The target was the beta-barrel assembly machine subunit BamE from Brachymonas.

Target sequence: MQAFSRRFRGWQWAAALATVCGALLLQGCDNERVATTEEDLTTEAQVYAKWGQPENIWEGQNGERILEYNRQPQGTTNYQITIGPDGKVVALRQVLNRDNFDRVKPGMMMEEVRRMLGKPARIVPYALKKETVYTWRYREGHNRSSVFEVTFDPDLTVIRTEHREDPEDMTNPDNKP

Starting minibinder sequence: MIEEIKDTDLVPEELRPLVKEIWELKAGKYKEVVLIFEDTPENRKKAEEWEKKFKKMSLEERKKFPIFHSNIIFED

In silico complex, binder last:
């Protein structure tokens, strides 16, 4: 068996070819969903009706529940909606942002990073290097998308992070090199 | 801890004939699975159909399939 890393063809073609997931179908409506989800007023039932079933639910502190609505790999956002013990929205967050990326530090466990950022666009194990790379696509401002990468050691503990320009965005006809 | 596994129980039944490699990533009690497939139009269509089914599942049913983390990789 060849080394896993040499058979890896890069995350961009996998992301492009797996574009039909529900995240693509939902992205055009997210501005309205965000605008109509009101803290302390919107109920969990209304979140389900508007956003659909979450992809995952984490238990938070003090009886809170965190509903994930991920738009990876095709999109540049991941949303988390926190529901309080009274069944109402406490917070709605787009978690792929600089503040959250800056909080990812060496020594953090993979589960903690996963809870902070939601579903990555890509997970690539590199067997020969004994590393695993999680990748999220994100956008700042109005122009190019970027990629945030988190590299984990064999125990899935963060050893480094880095930001790059998204190679897919560099081939976009609207963006010139 | 990362490990290649042979057990297909974590793979959705309709994807089992197509999968080439299965990797398990464990961090404490948290676990994810990465599935690797040959990159063909047929395999991509099958994975897409699976994801549509997955999004209609109850949350309890979805916990059986950690591949919801976009962990399907296609190789040339």
């Amino acid at each position: 068996m060849q080394a896993f890393s040499r058979r890896f063809r890069g995350w961009q073609w996998a992301a492009a070819l797996a574009t039909v997931c529900g995240a693509l179908l939902l992205q055009g409506c997210d501005n309205e969903r965000v605008a109509t989800t009101e803290e302390d007023l919107t109920t969990e039932a209304q979140v389900y009706a508007k956003w659909g079933q979450p992809e995952n639910i984490w238990e938070g502190q003090n009886g809170e529940r965190i509903l994930e609505y991920n738009r990876q790999p095709q999109g540049t956002t991941n949303y988390q909606i926190t529901i309080g013990p009274d069944g109402k929205v406490v917070a709605l967050r787009q978690v792929l942002n600089r503040d959250n990326f800056d909080r990812v530090k060496p020594g953090m466990m993979m589960e903690e990073v996963r809870r902070m950022l939601g579903k990555p666009a890509r997970i690539v194990p590199y067997a020969l290097k004994k590393e695993t790379v999680y990748t999220w696509r994100y956008r700042e401002g109005h122009n190019r998308s970027s990629v945030f990468e988190v590299t984990f050691d064999p125990d899935l503990t963060v050893i480094r992070t880095e930001h790059r320009e998204d190679p897919e965005d560099m081939t976009n006809p609207d963006n010139k090199p | 801890m990362i490990e290649e596994i042979k057990d297909t129980d974590l793979v959705p039944e309709e994807l089992r004939p197509l999968v080439k490699e299965i990797w398990e990533l464990k961090a404490g009690k948290y676990k994810e699975v990465v599935l690797i497939f040959e990159d063909t139009p047929e395999n991509r269509k099958k994975a897409e159909e699976w994801e549509k089914k997955f999004k209609k599942m109850s949350l309890e049913e979805r916990k059986k399939f950690p591949i919801f983390h976009s962990n399907i990789i296609f190789e040339d």

All structures and binding outcomes described here were computed, and none were measured.

## Trial 1: position 23

The first mutation was W to M at position 23, a strand position that rested against target P125 and A127. Applied to the starting design, which served as the first reference, it was predicted to be strongly detrimental to binding. The variant could not be placed reliably on the target, suggesting that a slender methionine could not replace a broad aromatic ring. The reference was kept.

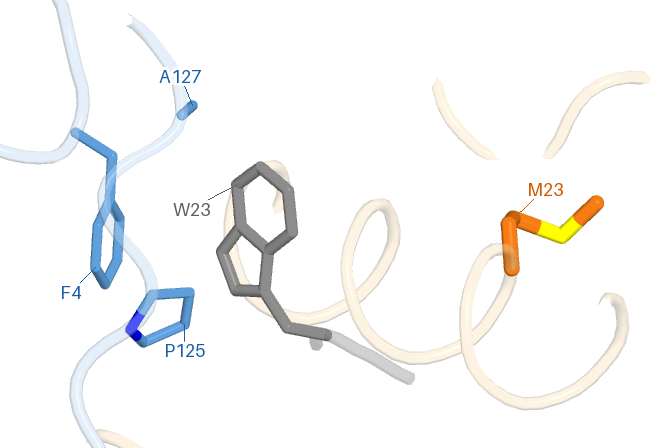
W to M at position 23, overlaid on the reference pose, with the old side chain gray, the new one orange and target F4, P125 and A127 blue. Only one of the repeated predictions is pictured each time, with dashes for its possible hydrogen bonds; some don't hold up in repeat predictions, and the text doesn't count them.

## Trial 2: position 27

A to H at position 27 enlarged a strand residue that touched target M110. The mutant was classed as neutral for predicted affinity and was not retained. Histidine lay against target M109 instead, apparently trading one contact for a comparable one.

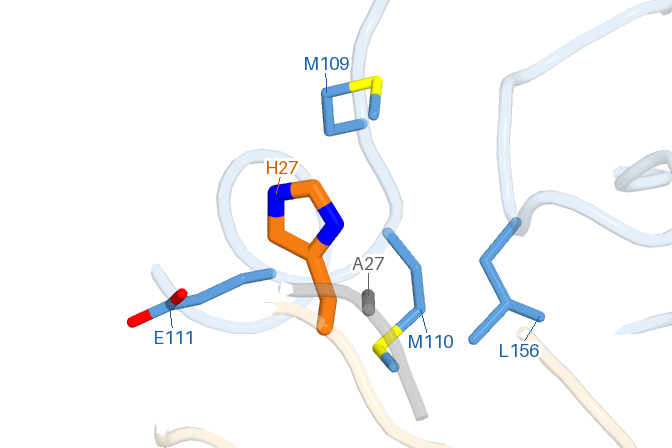
A to H at position 27, with target M109, M110, E111 and L156.

## Trial 3: positions 44 and 57

R to Y at position 44 was paired with M to Y at position 57. Helical R44 had no stable target contact, and loop residue M57 only grazed target Q53. With both in the binder, predicted affinity held, and the reference stood. Although the pose shifted, neither tyrosine engaged the target more than its predecessor, which probably explained the indifference.

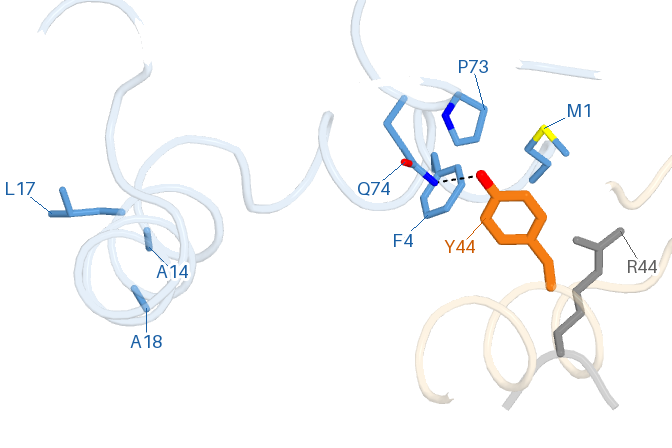
R to Y at position 44, with target residues including F4, L17, P73 and Q74.

## Trial 4: positions 21 and 32

Two strand mutations came together: E to D at position 21 and E to G at position 32. E21 made no lasting target contact, whereas E32 formed a salt bridge with target R114 and a hydrogen bond to target Y134. The pair was predicted to be highly detrimental to binding and was dropped. No dependable complex emerged. Losing the carboxylate at 32 was the likelier cause, and glycine can also destabilize strands, but neither mutation was tested alone.

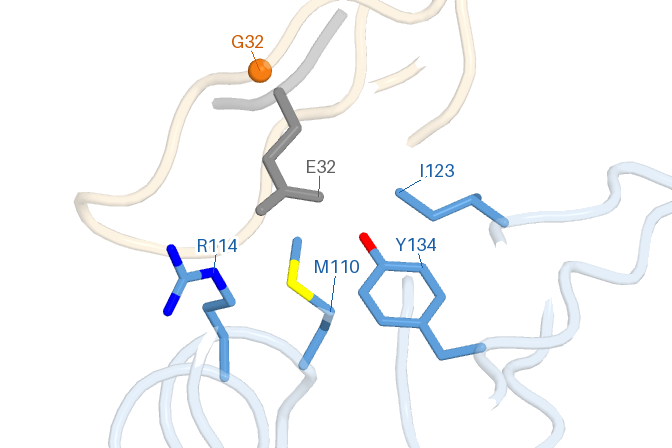
E to G at position 32, with target M110, R114, I123 and Y134.

## Trial 5: position 76

D to E at position 76 lengthened the binder's last residue, which had no persistent target contact. The prediction classed this mutant as affinity-neutral, leaving the reference unchanged. E76 also stayed free. In a shifted pose, binder H69 reached target P73, while binder S70 touched target A121 and hydrogen-bonded to the P120 backbone, without evident benefit.

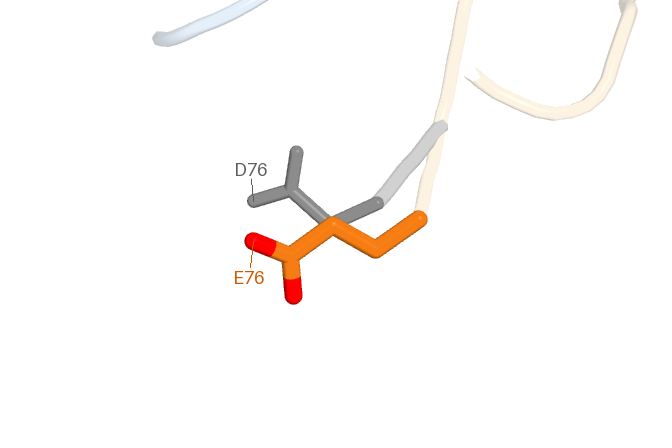
D to E at position 76, with the old binder overlaid on the new pose and no target residue near enough to draw.

## Trial 6: positions 32 and 62

E to F at position 32 removed the acid that bonded to target R114 and Y134. R to Y at position 62 replaced a helical residue that hydrogen-bonded to the backbone of target P54. When both entered the binder, predicted affinity fell sharply, and they were discarded. The binding mode became uncertain. Phenylalanine could make neither of the acid's polar bonds, a plausible cause, although losing R62 may have contributed.

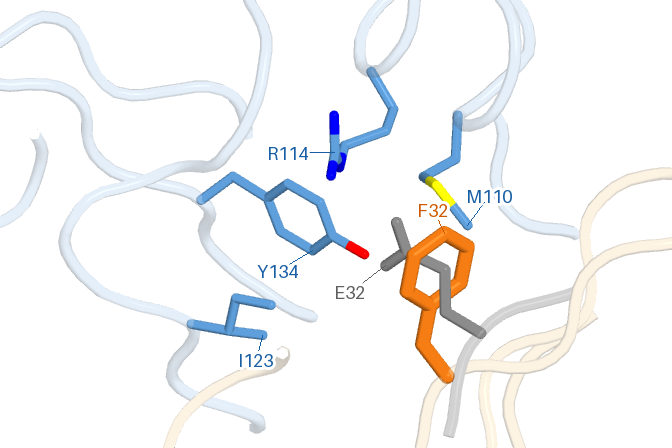
E to F at position 32, with target M110, R114, I123 and Y134.

## Trial 7: positions 32 and 62

E to Y at position 32 and R to Q at position 62 replaced the same partners of target R114, Y134 and P54. This pair was predicted to be severely detrimental to binding, and the reference remained. Again no reliable pose was found. Both new side chains could form hydrogen bonds, so that ability alone seemed insufficient; charge or size probably mattered.

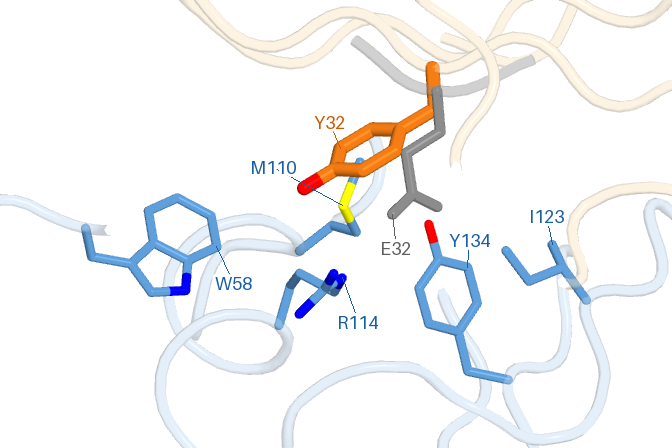
E to Y at position 32, overlaid on the reference pose, with target W58, M110, R114, I123 and Y134.

## Trial 8: positions 32 and 69

E to D at position 32 shortened the acid facing target R114 and Y134. H to P at position 69 replaced a loop residue that hydrogen-bonded to target R114 and touched K119. The double mutant's predicted classification was affinity-neutral, and it was not carried forward.

D32 lost the salt bridge but kept the bond to target Y134 and met I123, while P69 disengaged. The pose moved, bringing binder F68 against target K119 and breaking the backbone bond between binder M1 and target P154. The salt bridge therefore appeared dispensable when an acid still reached target Y134.

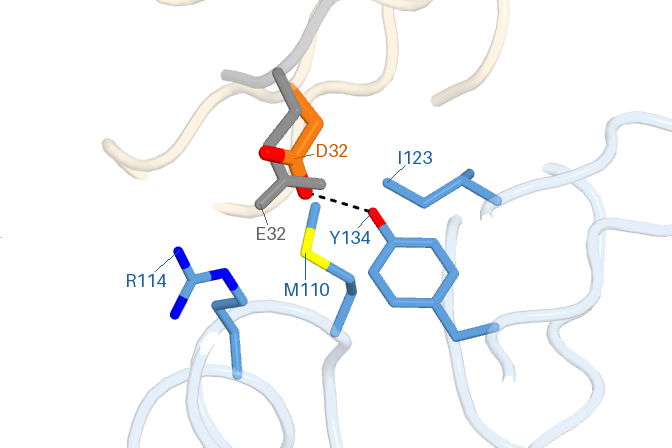
E to D at position 32, with target M110, R114, I123 and Y134.

## Trial 9: positions 23 and 32

W to Y at position 23 changed the ring lying on target P125 and A127, and E to D at position 32 again shortened the partner of target R114 and Y134. With these in the binder, predicted affinity rose, and the variant became the reference.

Y23 stayed against target P125, which binder V34 now also reached. D32 touched target I123 and bonded to Y134, while binder M1 lost its backbone bond to target P154. A smaller ring and shorter acid may have let the sheet settle more snugly, though neither mutation could be credited alone.

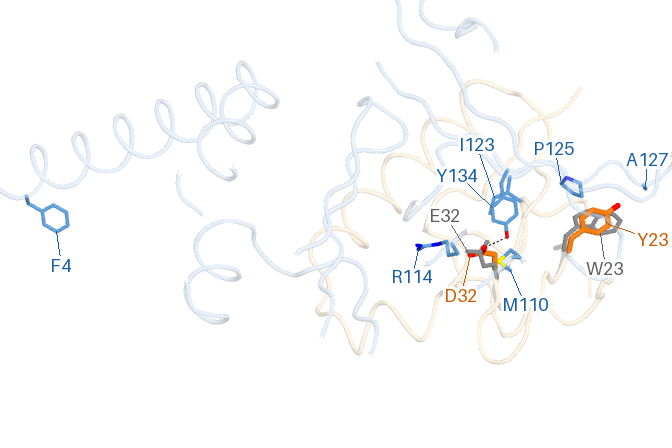
E to D at position 32 and W to Y at position 23, with target residues including R114, I123, P125, A127 and Y134.

## Trial 10: positions 26 and 32

K to I at position 26 altered a strand residue that only brushed target L156, and D to W at position 32 replaced the acid contacting target I123 and Y134. The mutant was classed as strongly affinity-reducing in the prediction and was rejected. It had no trustworthy pose. This matched every earlier removal of the acid at 32, although each included a second mutation.

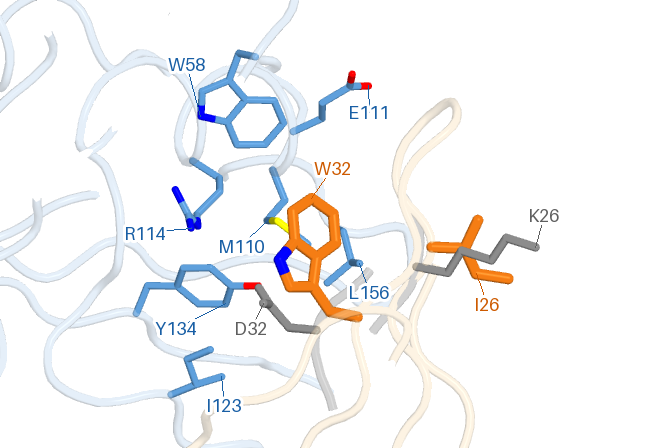
D to W at position 32 and K to I at position 26, with target residues including R114, I123, Y134 and L156.

## Trial 11: position 25

L to W at position 25 enlarged a strand residue nestled against target T132, Y134 and L156. Applied to the reference, it was predicted to be very detrimental to binding and was not kept. The complex could not be modelled with confidence, plausibly because the indole was too bulky for the space leucine had filled.

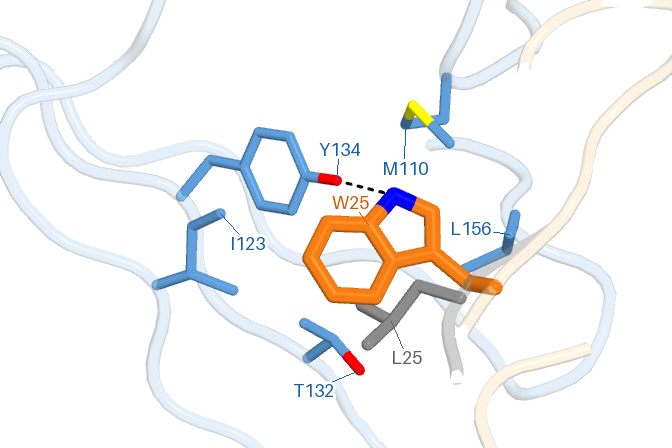
L to W at position 25, with target M110, I123, T132, Y134 and L156.

## Trial 12: position 27

A to S at position 27 added a hydroxyl to a residue that now touched target M110 and L156. With serine in place, predicted affinity rose, and this design became the reference. S27 lay against target M110 and E111 and hydrogen-bonded to their backbone, and binder K29 gained a backbone hydrogen bond to target E111. The small hydroxyl probably satisfied backbone groups that neither alanine nor histidine had engaged.

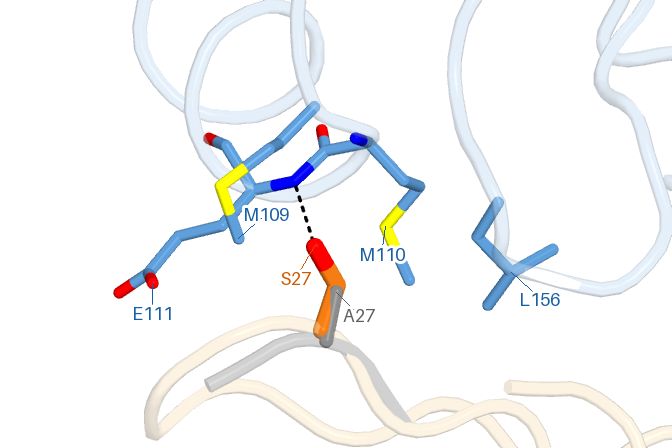
A to S at position 27, with target M109, M110, E111 and L156.

## Trial 13: positions 39 and 73

D to K at position 39 reversed a loop charge with no regular target partner, and I to F at position 73 enlarged a strand residue touching target R122. Together they were predicted to be detrimental to binding, so the reference stood.

K39 remained unengaged, while F73 spread across target K119 through I123. The pose shifted, and binder I2 gained contact with target P125, T132 and L156. However, binder D32 lost target I123 and Y134, and binder L59 lost target I57. The added packing apparently came at the expense of more valuable interactions.

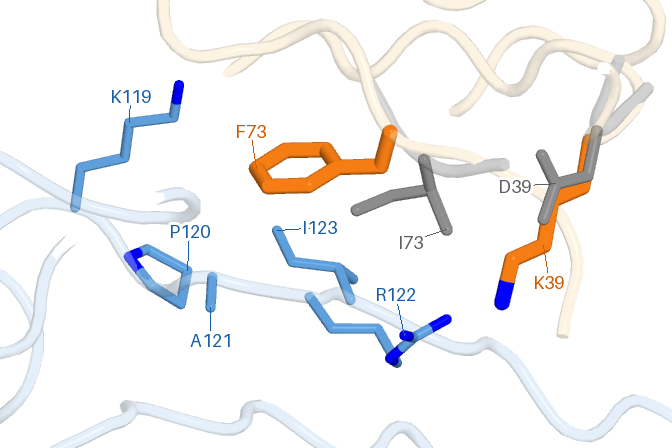
I to F at position 73 and D to K at position 39, with the old binder overlaid on the new pose beside target K119 through I123.

## Trial 14: positions 2 and 68

I to M at position 2 was combined with F to Y at position 68. Strand residue I2 touched target P154 and shared a backbone hydrogen bond with it, and loop residue F68 leaned on target K119. The predicted classification was affinity-enhancing, and the mutant became the reference.

M2 kept the backbone bond and reached target K130, while Y68 remained on target K119. Binder Y23 and S27 gained contact with target A127 and L156, respectively. Methionine's longer reach may have helped, but the two mutations were not separated.

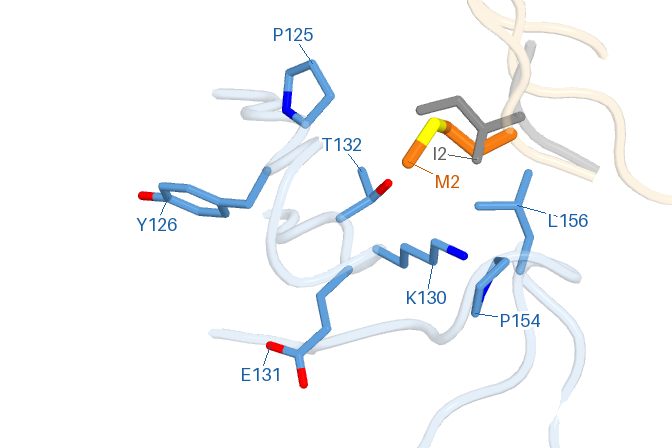
I to M at position 2, with target residues including P125, K130, T132 and P154.

## Trial 15: positions 25 and 70

L to Y at position 25 came with S to Q at position 70. L25 sat against target Y134 and L156. Loop residue S70 touched target A121 and R122 and hydrogen-bonded to the backbones of P120 and I123. When both were introduced, predicted affinity fell steeply, and the reference was kept.

Y25 contacted target I123, T132, Y134 and L156 and hydrogen-bonded to T132, but the pose shifted and Q70 came away from the target. Binder M2, Y23 and S27 lost target K130, A127 and L156, respectively. A large ring at 25 may have displaced the binder, consistent with trial 11, although losing the S70 bonds could also explain the result.

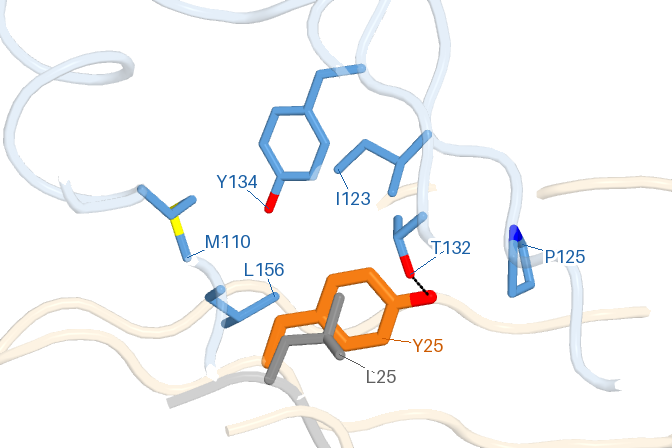
L to Y at position 25, with target residues including I123, T132, Y134 and L156.

## What the predictions favored

The best design came from trial 14 and was predicted to bind far better than the start. It carried M2, Y23, S27, D32 and Y68.

Final sequence: MMEEIKDTDLVPEELRPLVKEIYELKSGKYKDVVLIFEDTPENRKKAEEWEKKFKKMSLEERKKFPIYHSNIIFED

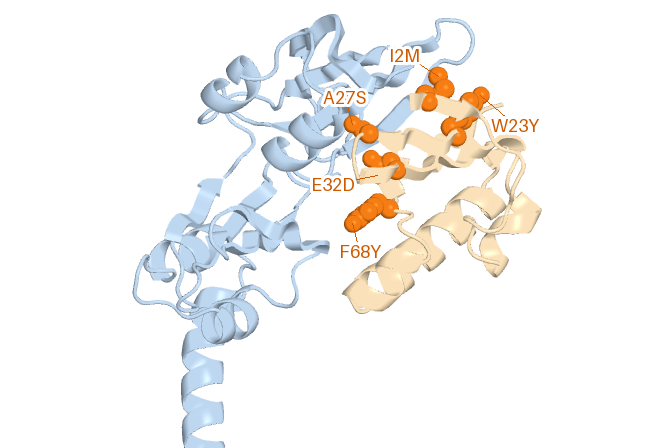
The final complex, with the target pale blue, the binder pale orange and side chains that differ from the start as orange spheres.

The predictions favored a closely fitting binder sheet: an aromatic ring at 23 over target P125 and A127, leucine at 25 against Y134 and L156, a small hydroxyl at 27 for the M110 and E111 backbone, and an acid at 32 bonded to Y134. Around this core, the best design placed methionine at 2 by target K130 and P154, tyrosine at 68 on K119, and serine at 70 along P120 through I123. Binder Y30, V34 and L59 also supplied packing but were never varied.

Mutations confined to the outlying positions 44, 57 and 76 made little predicted difference. The predictions argued against removing the ring at 23, placing bulky aromatics at 25, giving up the acid at 32, or adding packing that pulled the binder away from its existing hydrogen bonds.